Biochemist: The surface this antibody Fv covers is a patch of helices and loops on a carbonic anhydrase from the Terrabacteria group. Residues are numbered sequentially along each chain.

Target: MTVIEDLTRRNADFATHRFIPGLRINPSRRTMIIGCVDPRVDPGVVLGVELGEAAIIRNVGGRVTPALFKTMAMLGRVGKANGGGPGSDWNLVVLHHTDCGMTDLAAFPGLLAEYFEIPADRLPDKEVSDPHASVKVDAALLAAPGSPAHGWQVSGLVYDVETGLVQVVATDV

Starting design: VH: EVQLVESGGGLVQPGGSLRLSCAASGFTLSDYYIHWVRQAPGKGLEWVAYINVDRGLIDYADSVKGRFTISADTSKNTAYLQMNSLRAEDTAVYYCSRNQEEYSSFDALAYWGQGTLVTVSS VL: DIQMTQSPSSLSASVGDRVTITCRASQAIVILLAWYQQKPGKAPKLLIYAASTLQSGVPSRFSGSGSGTDFTLTISSLQPEDFATYYCQSSGSRFTFGQGTKVEIK

Predicted complex (target, then binder):
């Protein structure tokens, strides 16, 4: 059985047993989660998010980049078009994790500088080695006055891949 | 059309008080960030304060915190800057400004009034 | 607060020239940067926000680039009406303007 055959079989099971009709495009928990593409740390799974509850964006490291901000601005427009939009009663969760592949990318500063769109000599400002530091950097950027998420309830979490637990590192930023 | 009209500028002695008004038309003021920005004669721009009534957000530059108060009267669609304990360095043209959009897209100062001059001198 | 440093503080150029103004933030602000034009006796006018997005009604000869700490405003072909002072502004922490760049037409 090919990977595609296996995935479509699993989808047929989902459609029969877990599908929820009538969900809205705007998240029911007024929540957006930014997380890493790391397959061990799917935010929906590790935080127990039910279908339709939160918008989830995943990238390399769960990091704030120009592309992330532009994605959020577009989602704000989509939300407005569908009967509402993100506002001060929304929650934004930044989820970083231990043993993140960003630490391996530290050996490739040119690639990281291009990803963050900054000069390579400014990479230390991004804190690519310690998730407890990086999540604070990114939470502060998301809470900034010019950010698409200005006025939201911004929180920073770190997931430990060895224990399966999250630690709240920043709140009410 | 979006318009912002400042008023209330004038001559005041050091230690005095003055209240500036920013009358808004063409939009509902409480939906947006309203800013005050000042410019001393021959100098650059300096951000002073903002308010967003619906989000309950207010902030001030350190240079004015504790002396200036930003507020709004939504029934008059007008923002205010109450300036107390005025100093010579507060002498400037004061502009009222609004951001581009209701939602948190990016908060840049898209609309500006004509400015009102405040002179603090003995 | 984030400090914004503009370069140059002034420049002279001829009509048709390509003009470049730079702005450096003391801390990374991603793309939380705007550019303004101000003519003598007038209120500032927003040109560019989010580092590179052109404000509605602004001529396409204006463009912005950069992210993080280093940003550039470019006027591709200077016109007589572009004589003005240009300011960058960070919104990464609070709102902070650069000191301005005066563009004079030769």
């Amino acid at each position: 059985m090919t990977v595609i055959e296996d995935l479509t079989r699993r989808n047929a099971d989902f459609a029969t047993h877990r599908f929820i009709p009538g969900l809205r495009i705007n998240p029911s928990r007024r929540t957006m989660i930014i997380g890493c593409v790391d397959p061990r740390v799917d935010p929906g799974v590790v935080l127990g998010v039910e279908l339709g509850e939160a918008a989830i964006i995943r990238n390399v490291g769960g990091r704030v980049t120009p592309a992330l901000f532009k994605t959020m601005a577009m989602l704000g427009r989509v939300g407005k078009a569908n009967g509402g939009g993100p506002g001060s009663d929304w929650n934004l969760v930044v989820l970083h994790h231990t043993d993140c592949g960003m630490t391996d990318l530290a050996a490739f500063p040119g690639l990281l500088a291009e990803y963050f769109e900054i000069p390579a000599d400014r990479l230390p400002d991004k804190e690519v080695s310690d998730p407890h530091a990086s999540v604070k950097v990114d939470a502060a950027l998301l809470a900034a006055p010019g950010s698409p998420a200005h006025g939201w309830q911004v929180s920073g979490l770190v997931y430990d891949v060895e224990t399966g637990l999250v630690q709240v590192v920043a709140t009410d930023v | 059309e979006v318009q912002l009209v400042e008023s209330g500028g004038g001559l005041v002695q050091p230690g005095g008080s003055l209240r500036l008004s920013c009358a808004a038309s063409g939009f509902t003021l409480s939906d947006y960030y309203i800013h005050w920005v000042r410019q001393a004669p021959g100098k650059g721009l300096e951000w002073v304060a903002y308010i967003n009534v619906d989000r309950g957000l207010i902030d001030y530059a350190d240079s004015v915190k504790g002396r200036f108060t930003i507020s709004a009267d939504t029934s008059k669609n007008t923002a205010y800057l109450q300036m107390n304990s005025l100093r010579a360095e507060d002498t400037a043209v004061y502009y009222c400004s609004r951001n581009q959009e209701e939602y948190s897209s990016f908060d840049a100062l898209a609309y500006w009034g004509q400015g009102t001059l405040v002179t603090v001198s003995s | 607060d984030i400090q914004m440093t503009q370069s140059p503080s002034s420049l002279s150029a001829s009509v048709g020239d390509r003009v470049t103004i730079t702005c450096r933030a003391s801390q990374a602000i991603v793309i939380l940067l705007a550019w303004y034009q101000q003519k003598p006796g007038k209120a500032p006018k927003l040109l560019i926000y989010a580092a590179s997005t052109l404000q509605s009604g602004v001529p396409s000869r204006f463009s912005g680039s950069g992210s993080g700490t280093d940003f550039t405003l470019t006027i591709s072909s200077l016109q007589p009406e572009d004589f003005a002072t240009y300011y960058c502004q960070s919104s990464g922490s609070r709102f902070t303007f650069g000191q301005g760049t005066k563009v004079e037409i030769k």

Structural biologist: Every verdict on binding here comes from a prediction, so outcomes and structures alike are computed rather than measured. Each variant is built on, and compared with, the best design so far, the incumbent.

Biochemist: What does light-chain Ile29Glu do? That CDR-L1 isoleucine only grazes target Leu141.

Structural biologist: It underperforms badly in silico, with no reliable pose. The isoleucine may support its own loop from within, where a charge would be costly to bury.

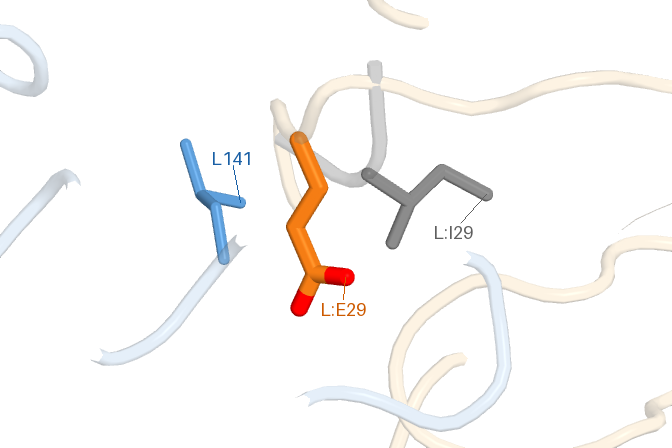
Light-chain Ile29Glu beside target Leu141, with the old side chain gray, the new one orange and the target blue. The close-ups each come from a single predicted structure, whose polar contacts are dashed; the text follows the consensus of the predictions, so the two can differ.

Biochemist: And heavy-chain Glu101Asn, in CDR-H3? The glutamate forms a salt bridge with target Arg77.

Structural biologist: This variant underperforms, and its placement is uncertain. A neutral amide cannot pair charges with arginine, which probably explains the loss.

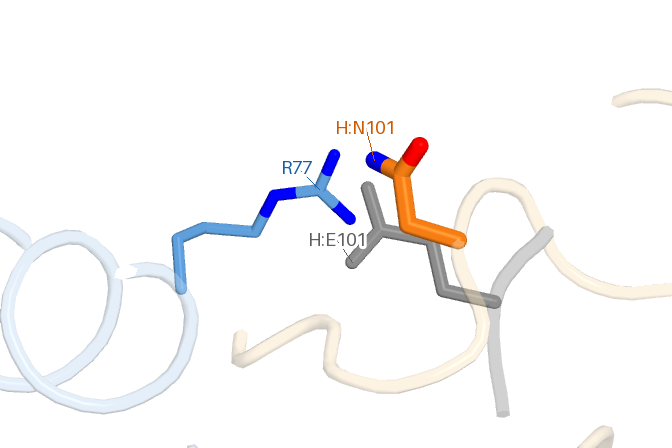
Heavy-chain Glu101Asn near target Arg77.

Biochemist: What about light-chain Leu32Ala/Gly92Ser/Ser93Ile/Phe95Tyr? Leu32, in CDR-L1, rests against target Phe69, Gly146 and Ser147. In CDR-L3, Phe95 sits on target Pro145, which the other two brush.

Structural biologist: The set falls far below the incumbent in silico and yields no trustworthy complex. Trimming the leucine could cost hydrophobic contact, and the larger residues could crowd the target loop, but no single substitution can be blamed.

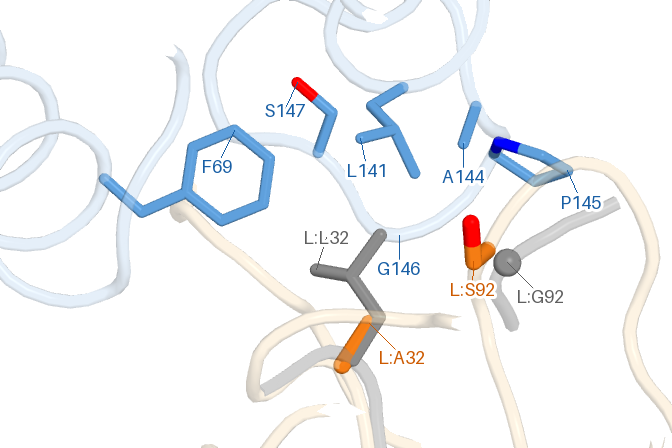
Light-chain Leu32Ala/Gly92Ser laid onto the earlier pose, near target Phe69, Pro145 and Gly146.

Biochemist: Light-chain Ser91 makes a backbone-to-backbone hydrogen bond with target Gly146. How does Ser91Asn fare?

Structural biologist: It underperforms by a wide margin, leaving the starting design in place. There is no dependable pose to inspect, but a bigger side chain may keep the backbones apart.

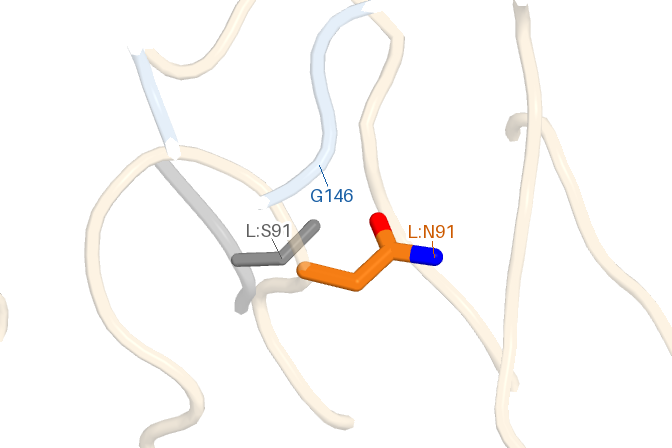
Light-chain Ser91Asn laid onto the earlier pose, beside target Gly146.

Biochemist: Heavy-chain Ser104, in CDR-H3, lightly touches target Pro148 and Trp152. What happens with Ser104Phe?

Structural biologist: It outperforms in silico and becomes the incumbent. The ring nestles among target Met72, Gly76, Trp90, Leu92, Pro148 and Trp152, while heavy-chain Glu101 gains a salt bridge to target Lys80. Covering that hydrophobic patch is a plausible source of the gain.

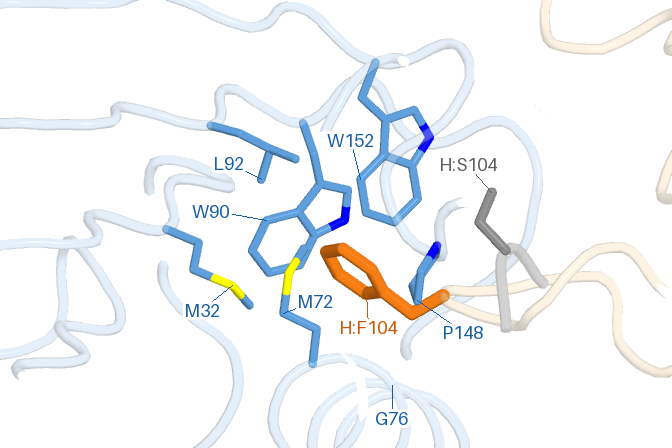
Heavy-chain Ser104Phe among target Met72, Trp90, Leu92, Pro148 and Trp152.

Biochemist: Consider light-chain Gln27Phe/Ile31Phe/Leu32Val/Arg94Met. Ile31 lies against target Pro66, Phe69 and Lys70, and Leu32 shares that phenylalanine. Gln27 and Arg94 just reach target Arg122 and Pro145, respectively.

Structural biologist: Together they underperform severely, and no convincing pose emerges. Reshaping the aliphatic pair around target Phe69 may spoil the fit, though the effects cannot be separated.

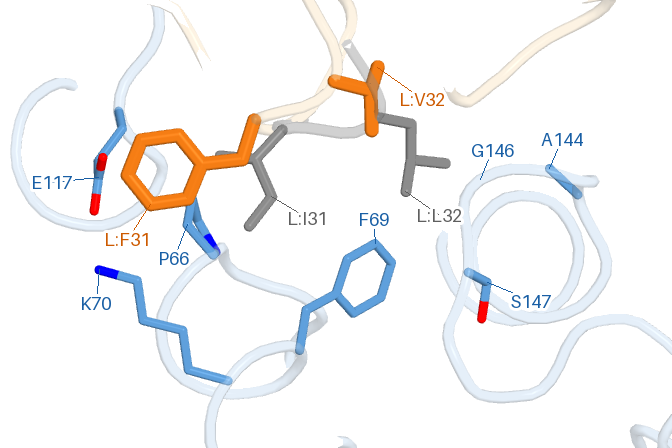
Light-chain Ile31Phe/Leu32Val near target Pro66, Phe69, Lys70 and Gly146.

Biochemist: And heavy-chain Tyr33Gln? This CDR-H1 tyrosine leans on target His150 and hydrogen-bonds to both its side chain and its backbone.

Structural biologist: Glutamine underperforms in silico. It makes only glancing contact with target Pro145 and His150, suggesting that a flexible amide cannot replace a ring that supplies packing and holds a hydroxyl in position.

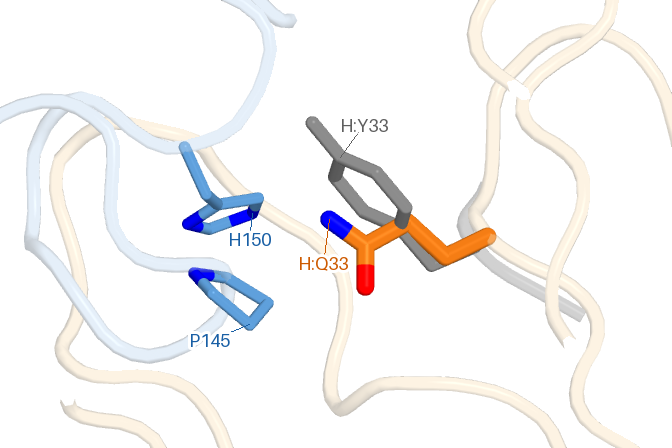
Heavy-chain Tyr33Gln near target Pro145 and His150, with the old binder laid onto the new pose.

Biochemist: Heavy-chain Tyr103 lies along target Gly76, Gly79, Lys80 and Gly84 through Pro86, and touches and hydrogen-bonds to target Trp90. What does Tyr103Trp change?

Structural biologist: It comes out about level, so the incumbent stays. Tryptophan covers the same residues but hydrogen-bonds to the backbone of target Gly85 instead, while heavy-chain Phe104 trades target Trp90 for Leu75. Either flat ring seems to suit this glycine-rich surface.

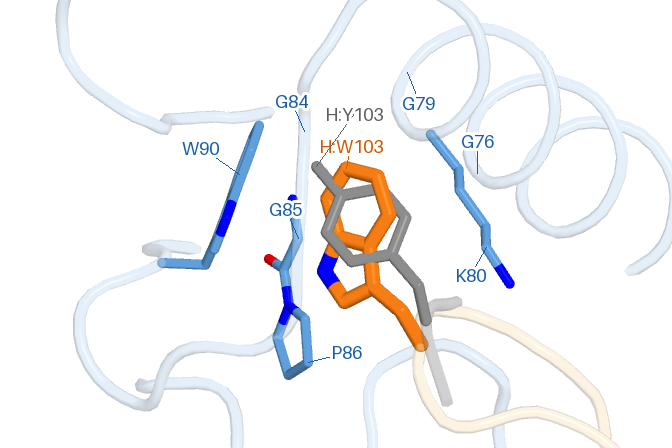
Heavy-chain Tyr103Trp against target Gly76, Lys80, Gly85, Pro86 and Trp90.

Biochemist: What about heavy-chain Asp107Asn, also in CDR-H3? The aspartate's backbone hydrogen-bonds to that of target Gly146.

Structural biologist: This one outperforms the incumbent in silico and is carried forward. Asparagine bonds to the backbone of target Pro145. A neutral amide that can donate hydrogen bonds probably suits nearby carbonyls better than a carboxylate does.

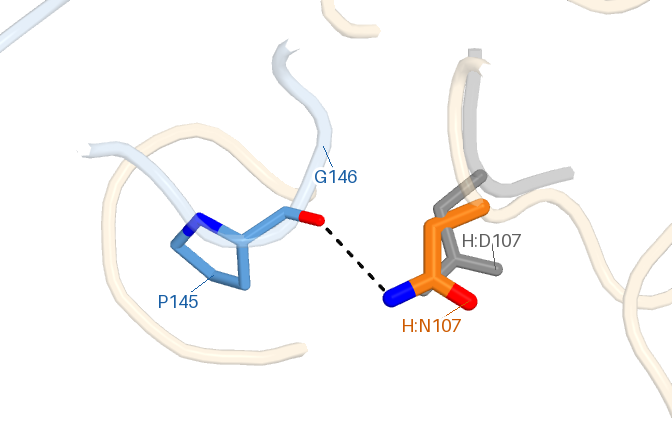
Heavy-chain Asp107Asn beside target Pro145 and Gly146.

Biochemist: How about light-chain Ser91Lys, at the serine whose backbone pairs with target Gly146?

Structural biologist: It underperforms heavily and cannot be placed with confidence. As with asparagine there, the likely trouble is too little room for a larger side chain.

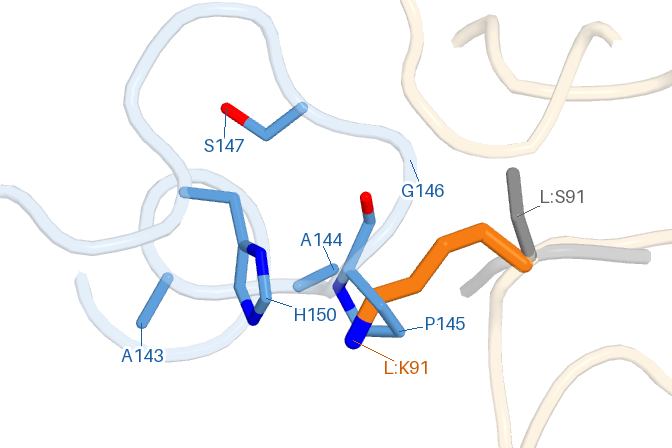
Light-chain Ser91Lys laid onto the earlier pose, near target Ala143 through Ser147 and His150.

Biochemist: Take heavy-chain Ile34Met/Glu101Asp/Tyr103Trp/Phe104Ser. Ile34 has no persistent target contact, and Glu101 pairs with target Arg77. Tyr103 now touches target Lys80, Gly85 and Pro86, while Phe104 meets target Gly76, Pro148 and Trp152.

Structural biologist: The combination outperforms in silico and takes over as incumbent. Met34 still makes no lasting contact, Asp101 keeps the salt bridge, and Trp103 covers target Gly76, Gly85 and Pro86. Ser104 merely skims target Ala73 and Arg77, so the previously helpful phenylalanine is dispensable in this setting. The contacts do not explain the gain, and no one substitution can take the credit.

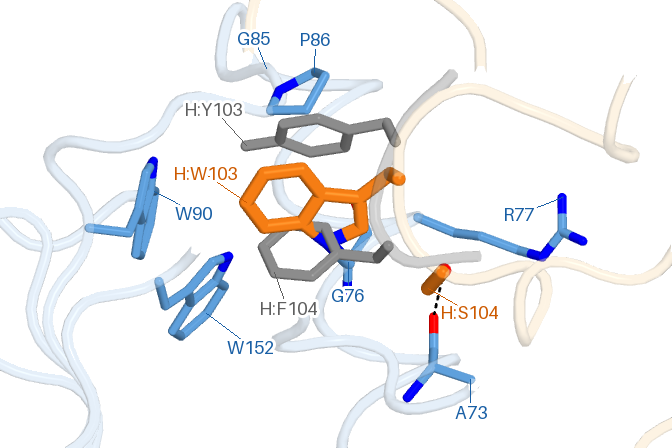
Heavy-chain Tyr103Trp/Phe104Ser near target Gly76, Arg77, Gly85, Pro86 and Trp152.

Biochemist: Heavy-chain Gly56, in CDR-H2, has no regular partner on the target. Does Gly56Ser matter?

Structural biologist: The result is roughly a tie, and it is not kept. Serine finds no partner either. Heavy-chain Glu102 loses its packing against target Lys80, and light-chain Val30 against target Thr65, apparently at little cost.

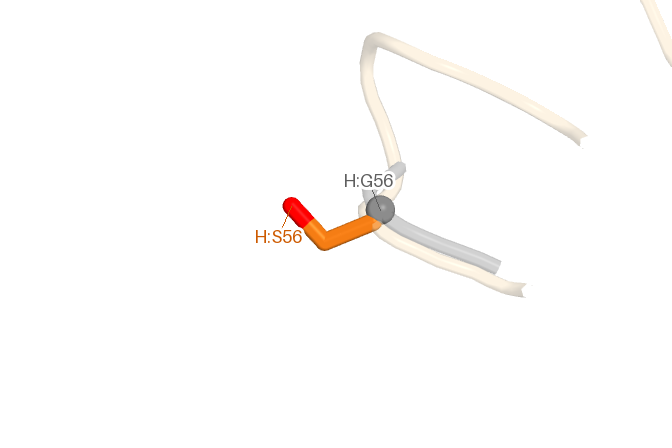
Heavy-chain Gly56Ser, with no target residue close enough to draw.

Biochemist: What of heavy-chain Trp103Phe/Phe106Tyr/Asn107Gln with light-chain Ile31Tyr? In that order, the old residues contact the target at Gly76, Gly85 and Pro86; at Phe69, Ala73 and Pro148; at the Pro145 backbone; and at Pro66, Phe69 and Lys70.

Structural biologist: In silico, it greatly underperforms. Heavy-chain Phe103 and light-chain Tyr31 still pack, and heavy-chain Gln107 keeps the hydrogen bond. But heavy-chain Tyr106 hardly reaches the target, and light-chain Val30 loses target Thr65, Pro66 and Phe69. Looser packing around that phenylalanine may outweigh new contacts, such as a salt bridge from heavy-chain Asp31 to target Lys80, though no substitution is isolated.

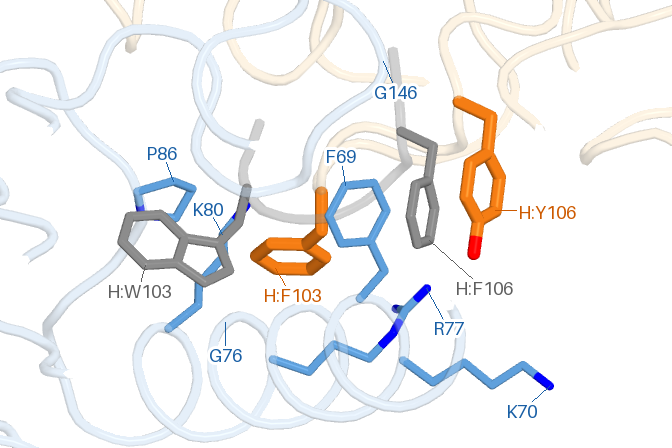
Heavy-chain Trp103Phe/Phe106Tyr near target Phe69, Lys70, Gly76, Lys80 and Pro86.

Biochemist: And heavy-chain Trp103Tyr alone, replacing the ring over target Gly76, Gly85 and Pro86?

Structural biologist: It performs about equally, so tryptophan remains. Tyrosine holds those contacts and adds target Lys80, against which heavy-chain Glu102 stops packing. Again, the two rings look interchangeable.

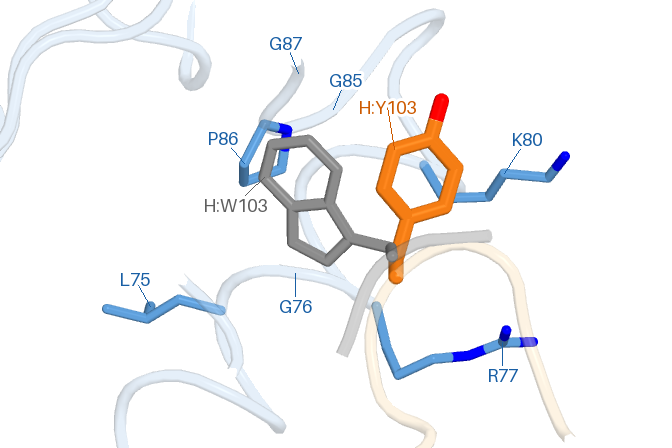
Heavy-chain Trp103Tyr against target Gly76, Lys80, Gly85 and Pro86.

Biochemist: What does heavy-chain Asn107Thr do, given the asparagine's hydrogen bond to the backbone of target Pro145?

Structural biologist: It underperforms sharply in silico. Threonine also bonds to that backbone, so the contacts leave the drop unexplained. Its branching close to the main chain might strain CDR-H3.

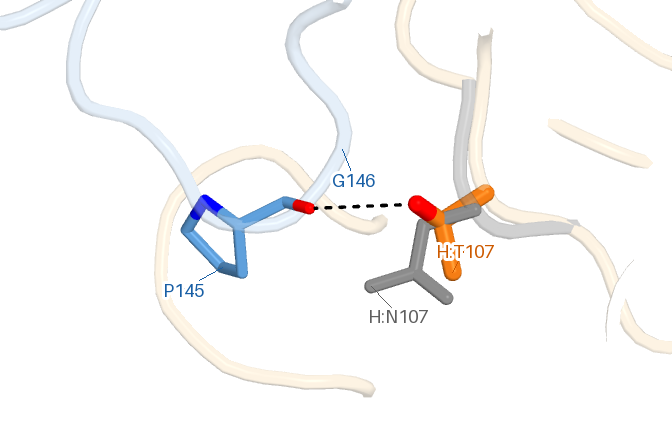
Heavy-chain Asn107Thr beside target Pro145 and Gly146.

Biochemist: Which design is best overall?

Structural biologist: The one carrying heavy-chain Ile34Met/Glu101Asp/Tyr103Trp/Asp107Asn, with the light chain unchanged. It far outperforms the start in silico, and its interface is confidently predicted.

Final design: VH: EVQLVESGGGLVQPGGSLRLSCAASGFTLSDYYMHWVRQAPGKGLEWVAYINVDRGLIDYADSVKGRFTISADTSKNTAYLQMNSLRAEDTAVYYCSRNQDEWSSFNALAYWGQGTLVTVSS VL: DIQMTQSPSSLSASVGDRVTITCRASQAIVILLAWYQQKPGKAPKLLIYAASTLQSGVPSRFSGSGSGTDFTLTISSLQPEDFATYYCQSSGSRFTFGQGTKVEIK

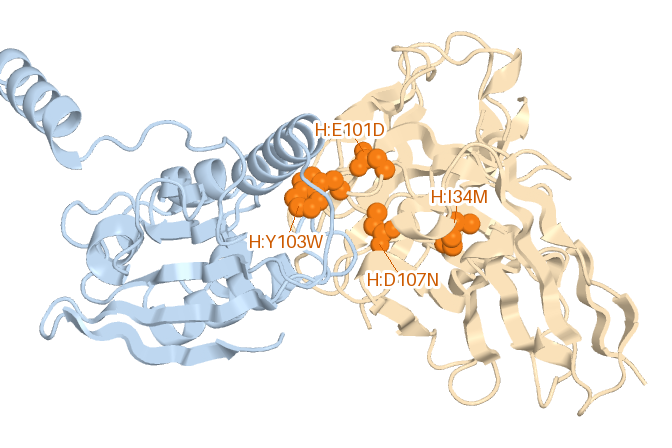
The whole final complex, with the target pale blue, the binder pale orange and side chains that differ from the start as orange spheres.

Biochemist: So what does this target want from a binder?

Structural biologist: The predictions favor a close fit to the target loop at Pro145 and Gly146, with asparagine at heavy-chain 107, a small serine at light-chain 91 and light-chain Phe95 on the proline. Around target Phe69, they favor keeping the hydrophobic cluster of light-chain Val30, Ile31 and Leu32 with heavy-chain Phe106, though that rests on contacts and combined substitutions.

Target Arg77 and Lys80 are met by acids at heavy-chain 101 and 102, and target His150 by heavy-chain Tyr33 and Tyr50. The glycine-rich surface takes tyrosine or tryptophan at heavy-chain 103, while phenylalanine at heavy-chain 104 can help but is not required.

For predicted binding, avoid neutralizing heavy-chain 101, removing the ring at heavy-chain 33, placing threonine at heavy-chain 107, enlarging light-chain 91 or putting an acid at light-chain 29.